Antibody Fv variants against a Bacillus YdbC family protein

The target is a YdbC family protein from Bacillus, and the sequence used here may be a single domain of it. The site is a helical stretch rich in acidic residues, together with the loop and strand that follow it.

Target sequence: MEKTNAETVPFAEGNVLKLIRCKSAEQKLQAFSEAQAKWAPLQNVSGFIRQWGGWMETEDGPEAVVLALWKSKHDYLNFMAEHHDEIYERTHQKGTFESINITLFEDPAEISETLQNNTPAPVPEWTVMGSGRLRDPHSLS

Starting antibody Fv: VH: EVQLVQSGAEVKKPGSSVKVSCKASGYKFTFSFMHWVRQAPGQGLEWIGEIFAFDGVQKYNQKFKDRATLTVDKSTSTAYMELSSLRSEDTAVYYCARGGEYLSSRALDVWGQGTLVTVSS VL: DIQMTQSPSSVSASVGDRVTITCKASQSISSFLAWYQQKPGKSPKLLIYKLSDLQSGVPSRFSDSGSGTDFTLTISSLQPEDFATYFCQQARSLPLTFGGGTKVEIK

Backbone model:
């Protein structure tokens, strides 16, 4: 059996979803968005699958919602230990938000529920795709 | 509230081993890194190593690689540091410390109370 | 290994004084630096990690500056609870390494 369309396989057992919610003052929203668009170095990190996000409206104004999917907890933790801070520093994201909330999910049912409940208005420039396991639509044809 | 609670003080003879425990509570233990740092009396801080709490993968300061062993017990949320072939210069307070959750695993945001290990003949 | 050189080793100061502590890395650590406060008989407490935007529970009189190899912790107006030993730590590479400490004492 040839490979299926990997884009539609959002997660598997062992995957970790990272949900990031940031609130920024109105005058900082553009700076946040510009910094969040600079995460391209993630594409080559081992075990990284996909990062995306955008804006959700709240009573206090827009909230940035960023979602990141990792193949395993080990891959995620190694990324945090070896790569995260260097990439973060180069984005100049420090100072662009007032608060940050991060939640990690590893149960497939919680991941599915979280994705259904967090559907931000997308900012395409925030999307980073992992270079490892990509959809291979042409292998079918 | 996040807490790291360590085992009590130990007095050891040269050549023996010590195993210090660090019980974590108030956070998701398997999503964090645990570090071990020691401080000789009146001295600075020296990093021993780190362990990924999820899968037990360790990294050590080369100075300790042949004598230190870091382990975790996920069922009790407890980390352990064992130091073998003890010498008098190993007399120190030994700390466990957690890596931060969202920016860096290597900025140590919560520390245990410390365990004094005294090595004397 | 990256050596961290911290100065001065001690400083005598009065309440209300501005205190400045410096830390130099033997090679660039970008902004991957943490500062710790340690009171006698207690474990260290993280004050500042330079990349962090949010420092919960740390008074605004504490600030840091610098990047690369030269870093400074400043206490803008020393308070009685600030008499302690302060350490810097690089988080760039393993092994993690600390400065030798600066003891801030009552004058």
């Amino acid at each position: 059996m040839e490979k299926t369309n990997a884009e539609t396989v959002p997660f598997a057992e062992g995957n970790v979803l990272k949900l990031i919610r940031c609130k920024s003052a109105e005058q900082k929203l553009q700076a946040f968005s510009e910094a969040q668009a600079k995460w391209a170095p993630l594409q080559n990190v081992s075990g990284f699958i996909r990062q995306w996000g955008g804006w959700m409206e709240t009573e206090d104004g827009p909230e940035a919602v960023v979602l990141a999917l990792w193949k395993s907890k080990h891959d995620y933790l190694n990324f945090m230990a070896e790569h995260h801070d260097e990439i973060y520093e180069r984005t100049h994201q420090k100072g662009t938000f007032e608060s940050i909330n991060i939640t990690l999910f590893e149960d497939p049912a919680e991941i599915s529920e979280t994705l259904q409940n967090n559907t931000p208005a997308p900012v395409p420039e925030w999307t980073v795709m992992g270079s490892g396991r990509l959809r291979d639509p042409h292998s079918l044809s | 509230e996040v807490q790291l609670v360590q085992s009590g003080a130990e007095v050891k003879k040269p050549g023996s081993s010590v195993k210090v425990s660090c019980k974590a509570s108030g956070y998701k233990f398997t999503f964090s890194f645990m570090h071990w740092v020691r401080q000789a009396p009146g001295q600075g801080l020296e990093w021993i190593g780190e362990i990924f709490a999820f899968d037990g993968v360790q990294k050590y300061n080369q100075k300790f690689k042949d004598r230190a062993t870091l382990t975790v017990d996920k069922s009790t949320s407890t980390a352990y540091m064992e130091l073998s072939s003890l010498r008098s210069e190993d007399t120190a307070v030994y700390y466990c410390a957690r890596g931060g959750e969202y920016l860096s695993s290597r900025a140590l945001d919560v520390w245990g109370q410390g365990t004094l290990v005294t090595v004397s003949s | 290994d990256i050596q961290m050189t911290q100065s001065p080793s001690s400083v005598s100061a009065s309440v209300g004084d501005r205190v400045t502590i410096t830390c130099k890395a033997s090679q660039s650590i970008s902004s991957f630096l943490a500062w710790y406060q340690q009171k006698p008989g207690k474990s260290p407490k993280l004050l500042i990690y330079k990349l962090s935007d949010l420092q919960s529970g740390v008074p605004s009189r504490f600030s840091d500056s610098g990047s690369g190899t030269d870093f400074t912790l400043t206490i803008s107006s020393l308070q009685p609870e600030d008499f302690a030993t302060y350490f810097c730590q690089q988080a760039r590479s393993l092994p993690l390494t600390f400065g030798g400490g600066t003891k801030v004492e009552i004058k």

Residues are numbered sequentially along each chain, without an antibody numbering scheme. All structures and outcomes here are computed predictions, and real binding may differ.

The target's helical stretch presents K73 and H74, then nonpolar L77, M80 and A81, then acidic E82, D85, E86 and E89. In the starting design, the heavy chain covers the region from K73 to Y88 and reaches the strand at I100, I102 and L104. The light chain meets the acidic end and the segment from K94 to S99. Each mutant carries one change and is compared with the running best, initially the starting design.

With heavy-chain D55->L, in CDR-H2, predicted affinity falls sharply. The aspartate hydrogen bonds to target H74, which leucine cannot do. The mutant has no reliable placement on the target, so the lost bond is a plausible cause, inferred from the starting structure alone.

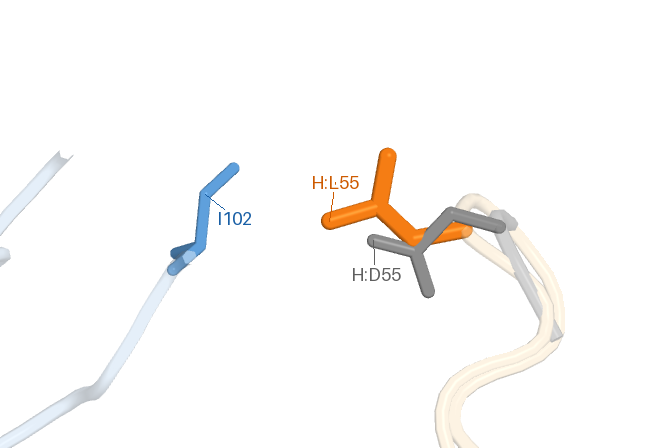
Heavy-chain D55->L near target I102, with the previous binder overlaid on the new pose, the old side chain in gray, the new one in orange and the target residue in blue. Only one of the repeated predictions is pictured each time, with dashes for its possible hydrogen bonds; the description keeps to bonds found in a majority of the models.

Light-chain L51->K, in CDR-L2, ranks far worse. The leucine rests against target D85, Y88 and E89. Lysine might seem suited to two acidic neighbours, but the prediction settles on no dependable complex. The position may need compact nonpolar packing more than a complementary charge.

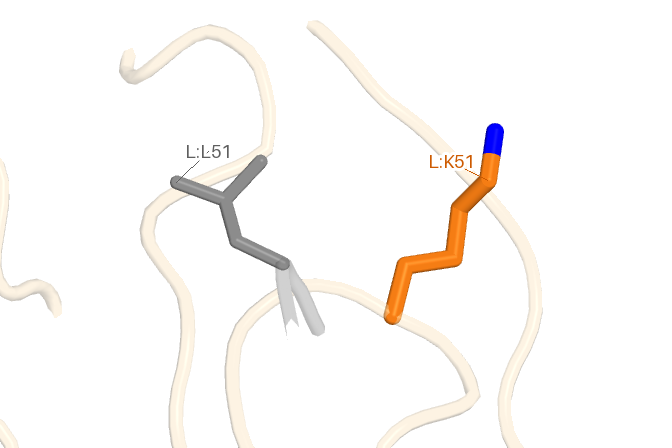
Light-chain L51->K, with the previous binder overlaid on the new pose and no target residue near enough to draw.

At the same position, light-chain L51->Y gives a much lower predicted affinity, and the binding arrangement is again uncertain. Tyrosine offers plenty of packing surface, but its rigid ring may not fit where leucine lies against the helix. Together, the two changes suggest that both size and chemistry matter here.

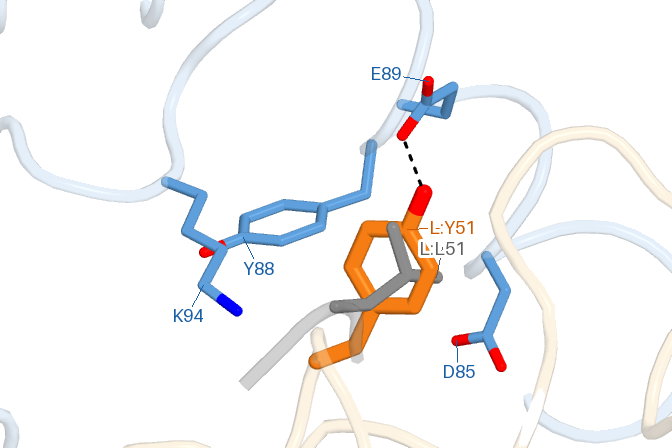
Light-chain L51->Y with target D85, Y88, E89 and K94.

Heavy-chain F33->Y, in CDR-H1, is expected to hurt badly. The phenylalanine covers target L77 and A81, and the change adds only a hydroxyl. That group could crowd the nonpolar patch or be buried without a partner, though the mutant's pose is too uncertain to tell.

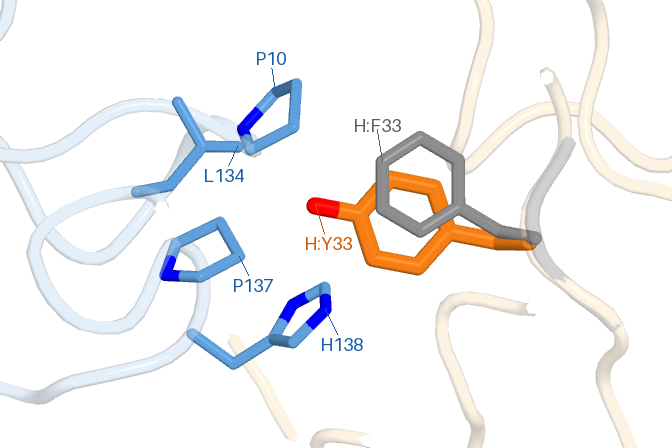
Heavy-chain F33->Y with target P10, L134, P137 and H138, the previous binder overlaid on the new pose.

The light-chain D53->N mutant, in CDR-L2, ranks far worse. The aspartate lies against target K94 and F97 and hydrogen bonds to the backbone of G95. Asparagine has nearly the same shape, which points to the negative charge beside K94 as the important feature. No trustworthy model of the mutant complex is available to confirm this.

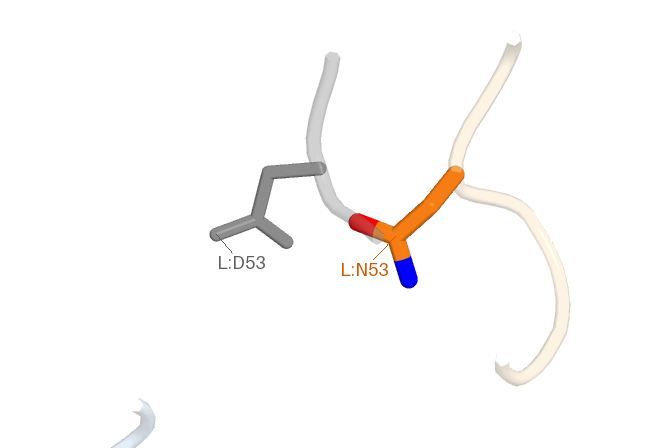
Light-chain D53->N, with the previous binder superimposed on the new pose and no target residue within drawing range.

Predicted affinity falls steeply with light-chain S31->R, in CDR-L1. The serine hydrogen bonds to target E89 through both backbone and side chain. Arginine could in principle pair with that glutamate, but it may be too long for such a close approach, and the mutant cannot be placed with confidence. The starting design remains the running best.

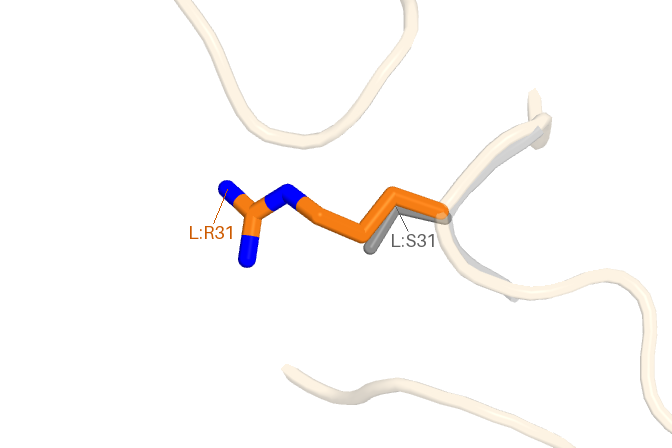
Light-chain S31->R, with the previous binder overlaid on the new pose and no target residue close enough to show.

Heavy-chain Y102->L, in CDR-H3, leaves predicted affinity about the same. The tyrosine sits against target I100 and I102, while leucine keeps only I102. Nearby, heavy-chain S105 gains a contact with target A81, which may offset the loss. The change is not carried forward.

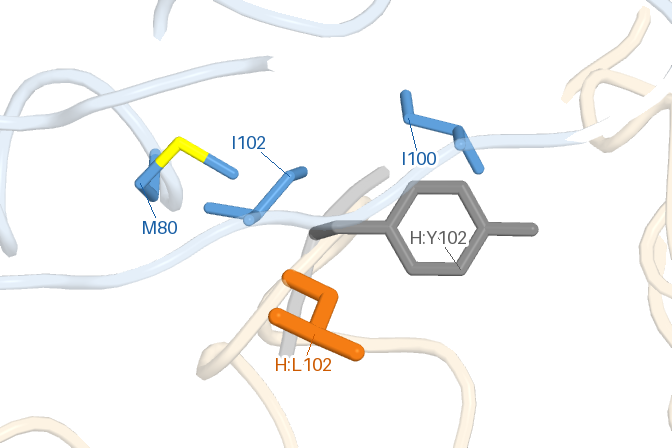
Heavy-chain Y102->L with target M80, I100 and I102.

With heavy-chain F54->D, in CDR-H2, predicted affinity rises sharply. The phenylalanine simply lies against target K73, whereas aspartate keeps that contact and adds a salt bridge. Pairing the lysine's charge probably explains the gain, which comes even though heavy-chain L103 loses its packing against target H84. This mutant becomes the running best.

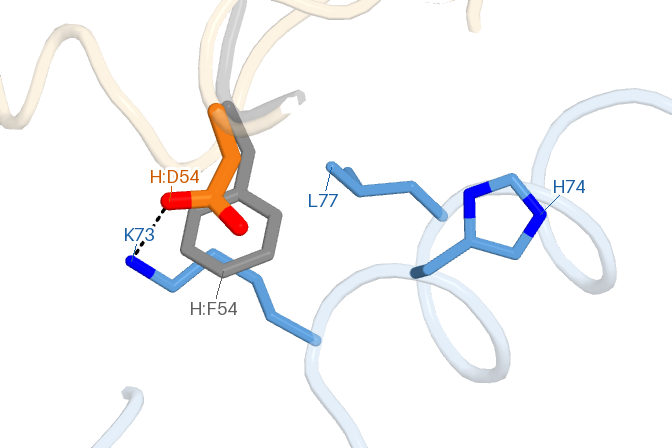
Heavy-chain F54->D with target K73, H74 and L77.

On that background, light-chain S31->Y ranks far worse. Tyrosine rests against target E89 but makes neither of the serine's hydrogen bonds, and across the interface heavy-chain F52 loses its contact with target L77. Taken with the arginine result, this suggests that the position needs a small hydrogen-bonding side chain that lets the loop approach E89.

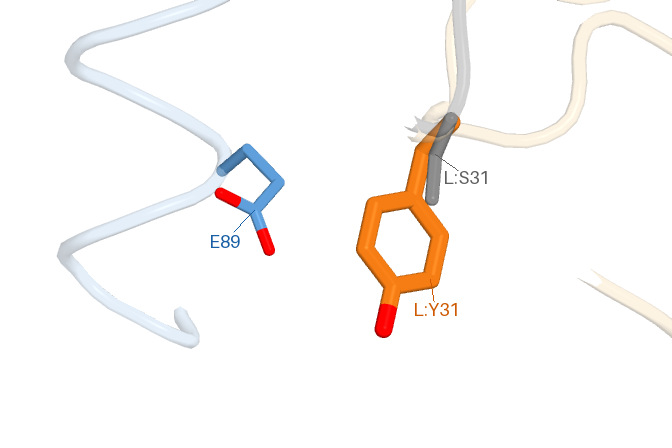
Light-chain S31->Y with target E89.

Heavy-chain S105->P, in CDR-H3, is expected to help. The serine only grazes target M80 and A81, while proline packs against both. Its nonpolar ring suits this patch and may also stiffen the loop. Light-chain S31 loses its backbone hydrogen bond to target E89 but retains the side-chain one. The proline joins heavy-chain D54 in the running best.

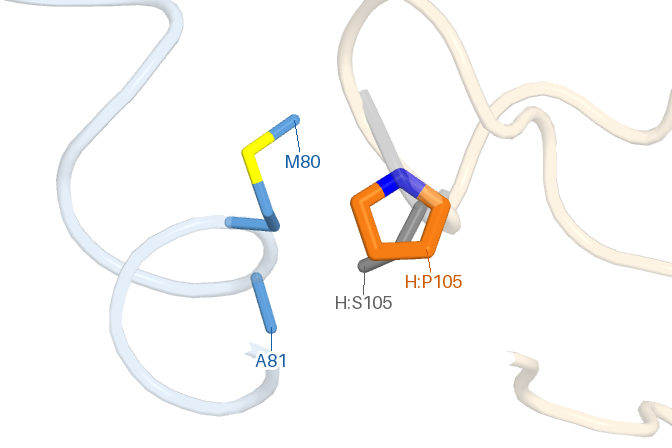
Heavy-chain S105->P with target M80 and A81.

For heavy-chain Y102->I, predicted affinity is much lower. In the running best, the tyrosine hydrogen bonds to target Y88 and lies against F97 and I100. Isoleucine instead contacts target I102 and L104. Neighbouring hydrogen bonds also disappear, from the heavy-chain S104 backbone to target D85 and from heavy-chain R106 to the backbone of target A81. Since leucine is tolerated here, isoleucine's branching next to the backbone may be disturbing the loop. However, the two mutants have different backgrounds, so the tyrosine may also matter more in this one.

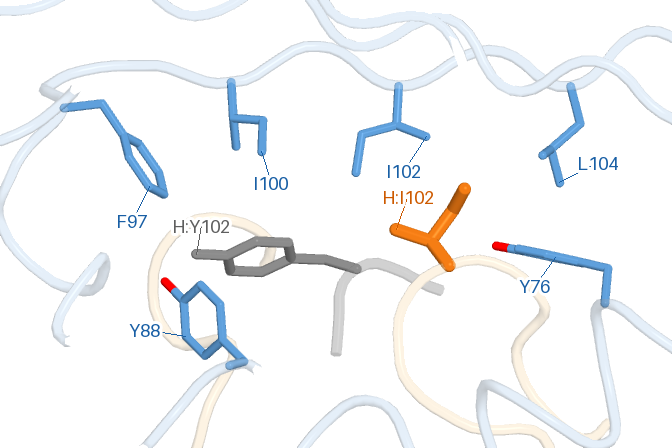
Heavy-chain Y102->I with target Y76, Y88, F97, I100, I102 and L104.

Heavy-chain T30->W, in CDR-H1, ranks worse. The threonine hydrogen bonds to target K73, while tryptophan merely brushes L77 and E106. The change appears to trade a specific polar contact for bulk that finds little to rest on, and the threonine stays.

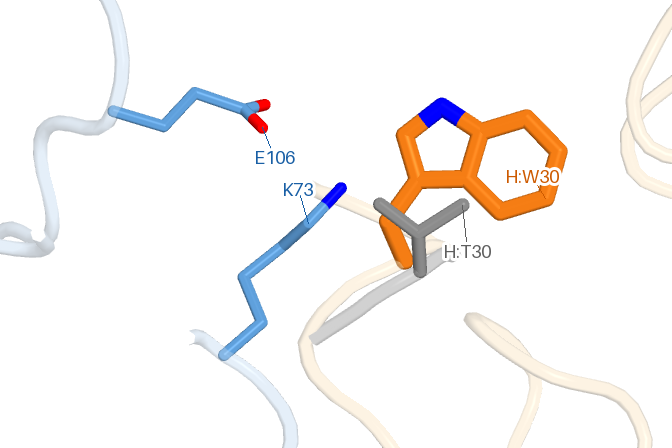
Heavy-chain T30->W with target K73 and E106.

Predicted affinity is higher with heavy-chain F52->V, in CDR-H2. The phenylalanine lies against target L77, and valine hardly reaches it, so the contacts do not explain the gain. A smaller side chain might ease crowding among the surrounding loops, but that is conjecture. The valine is carried into the running best.

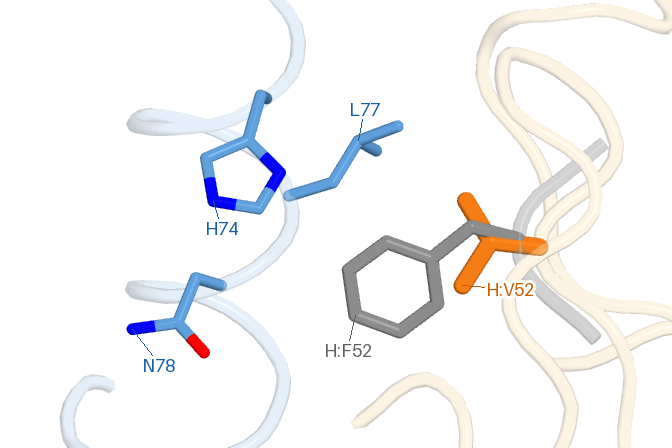
Heavy-chain F52->V with target H74, L77 and N78.

Light-chain L54->G, in CDR-L2, ranks about the same. The leucine touches target I100 in the running best, and glycine makes no lasting contact with the target. That packing seems to contribute little overall, and the change is not kept.

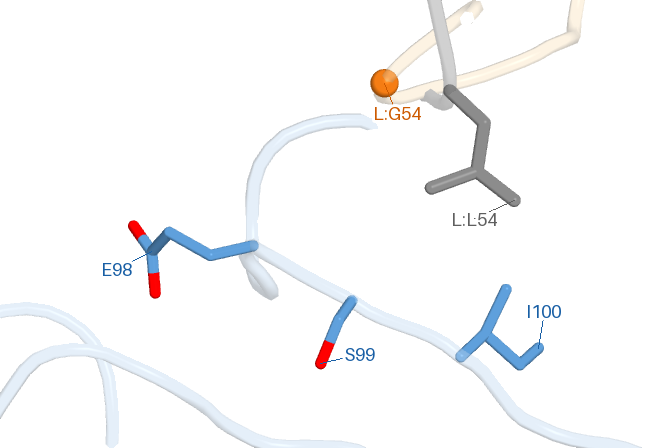
Light-chain L54->G with target E98, S99 and I100.

The best design overall combines heavy-chain F52->V, F54->D and S105->P with the unchanged light chain. It ranks far better than the starting design, and its interface is predicted with confidence.

Final design: VH: EVQLVQSGAEVKKPGSSVKVSCKASGYKFTFSFMHWVRQAPGQGLEWIGEIVADDGVQKYNQKFKDRATLTVDKSTSTAYMELSSLRSEDTAVYYCARGGEYLSPRALDVWGQGTLVTVSS VL: DIQMTQSPSSVSASVGDRVTITCKASQSISSFLAWYQQKPGKSPKLLIYKLSDLQSGVPSRFSDSGSGTDFTLTISSLQPEDFATYFCQQARSLPLTFGGGTKVEIK

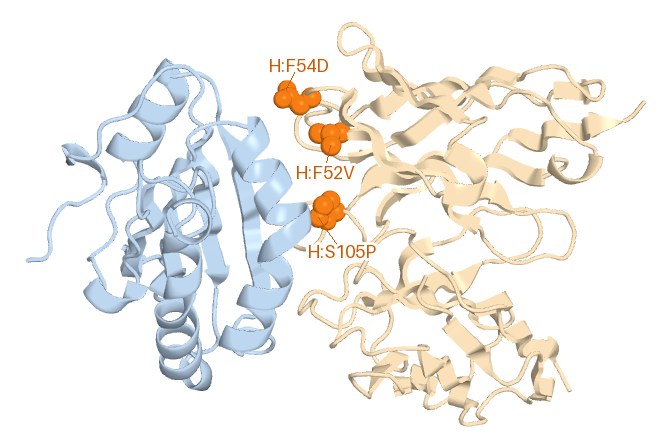
The whole final complex, with the target in pale blue, the binder in pale orange and the changed side chains, heavy-chain V52, D54 and P105, as orange spheres.

Against this target, the predictions favor side chains matched to each part of the helical stretch. Around target K73 and H74, they favor polar partners: aspartates at heavy-chain 54 and 55 and threonine at heavy-chain 30, each preferred to the hydrophobic alternative tried. Over target L77, M80 and A81, they favor nonpolar residues of fitting size, with phenylalanine at heavy-chain 33, proline at heavy-chain 105 and the smaller valine at heavy-chain 52.

At the acidic end and the adjoining loop, the predicted interface relies on a small hydrogen-bond donor at light-chain 31, leucine at light-chain 51 and a negative charge at light-chain 53. The final model also has salt bridges from heavy-chain K59 and R106 to target E82 and from light-chain R92 to target E86, though no mutant tests them. Along the strand, the light-chain L54 side chain appears dispensable, while heavy-chain 102 is best left as tyrosine, with leucine tolerated in the starting background. The predictions argue against isoleucine at heavy-chain 102, an added hydroxyl at heavy-chain 33, and aromatic or long basic residues at light-chain 31 and 51, even with acidic target residues close by.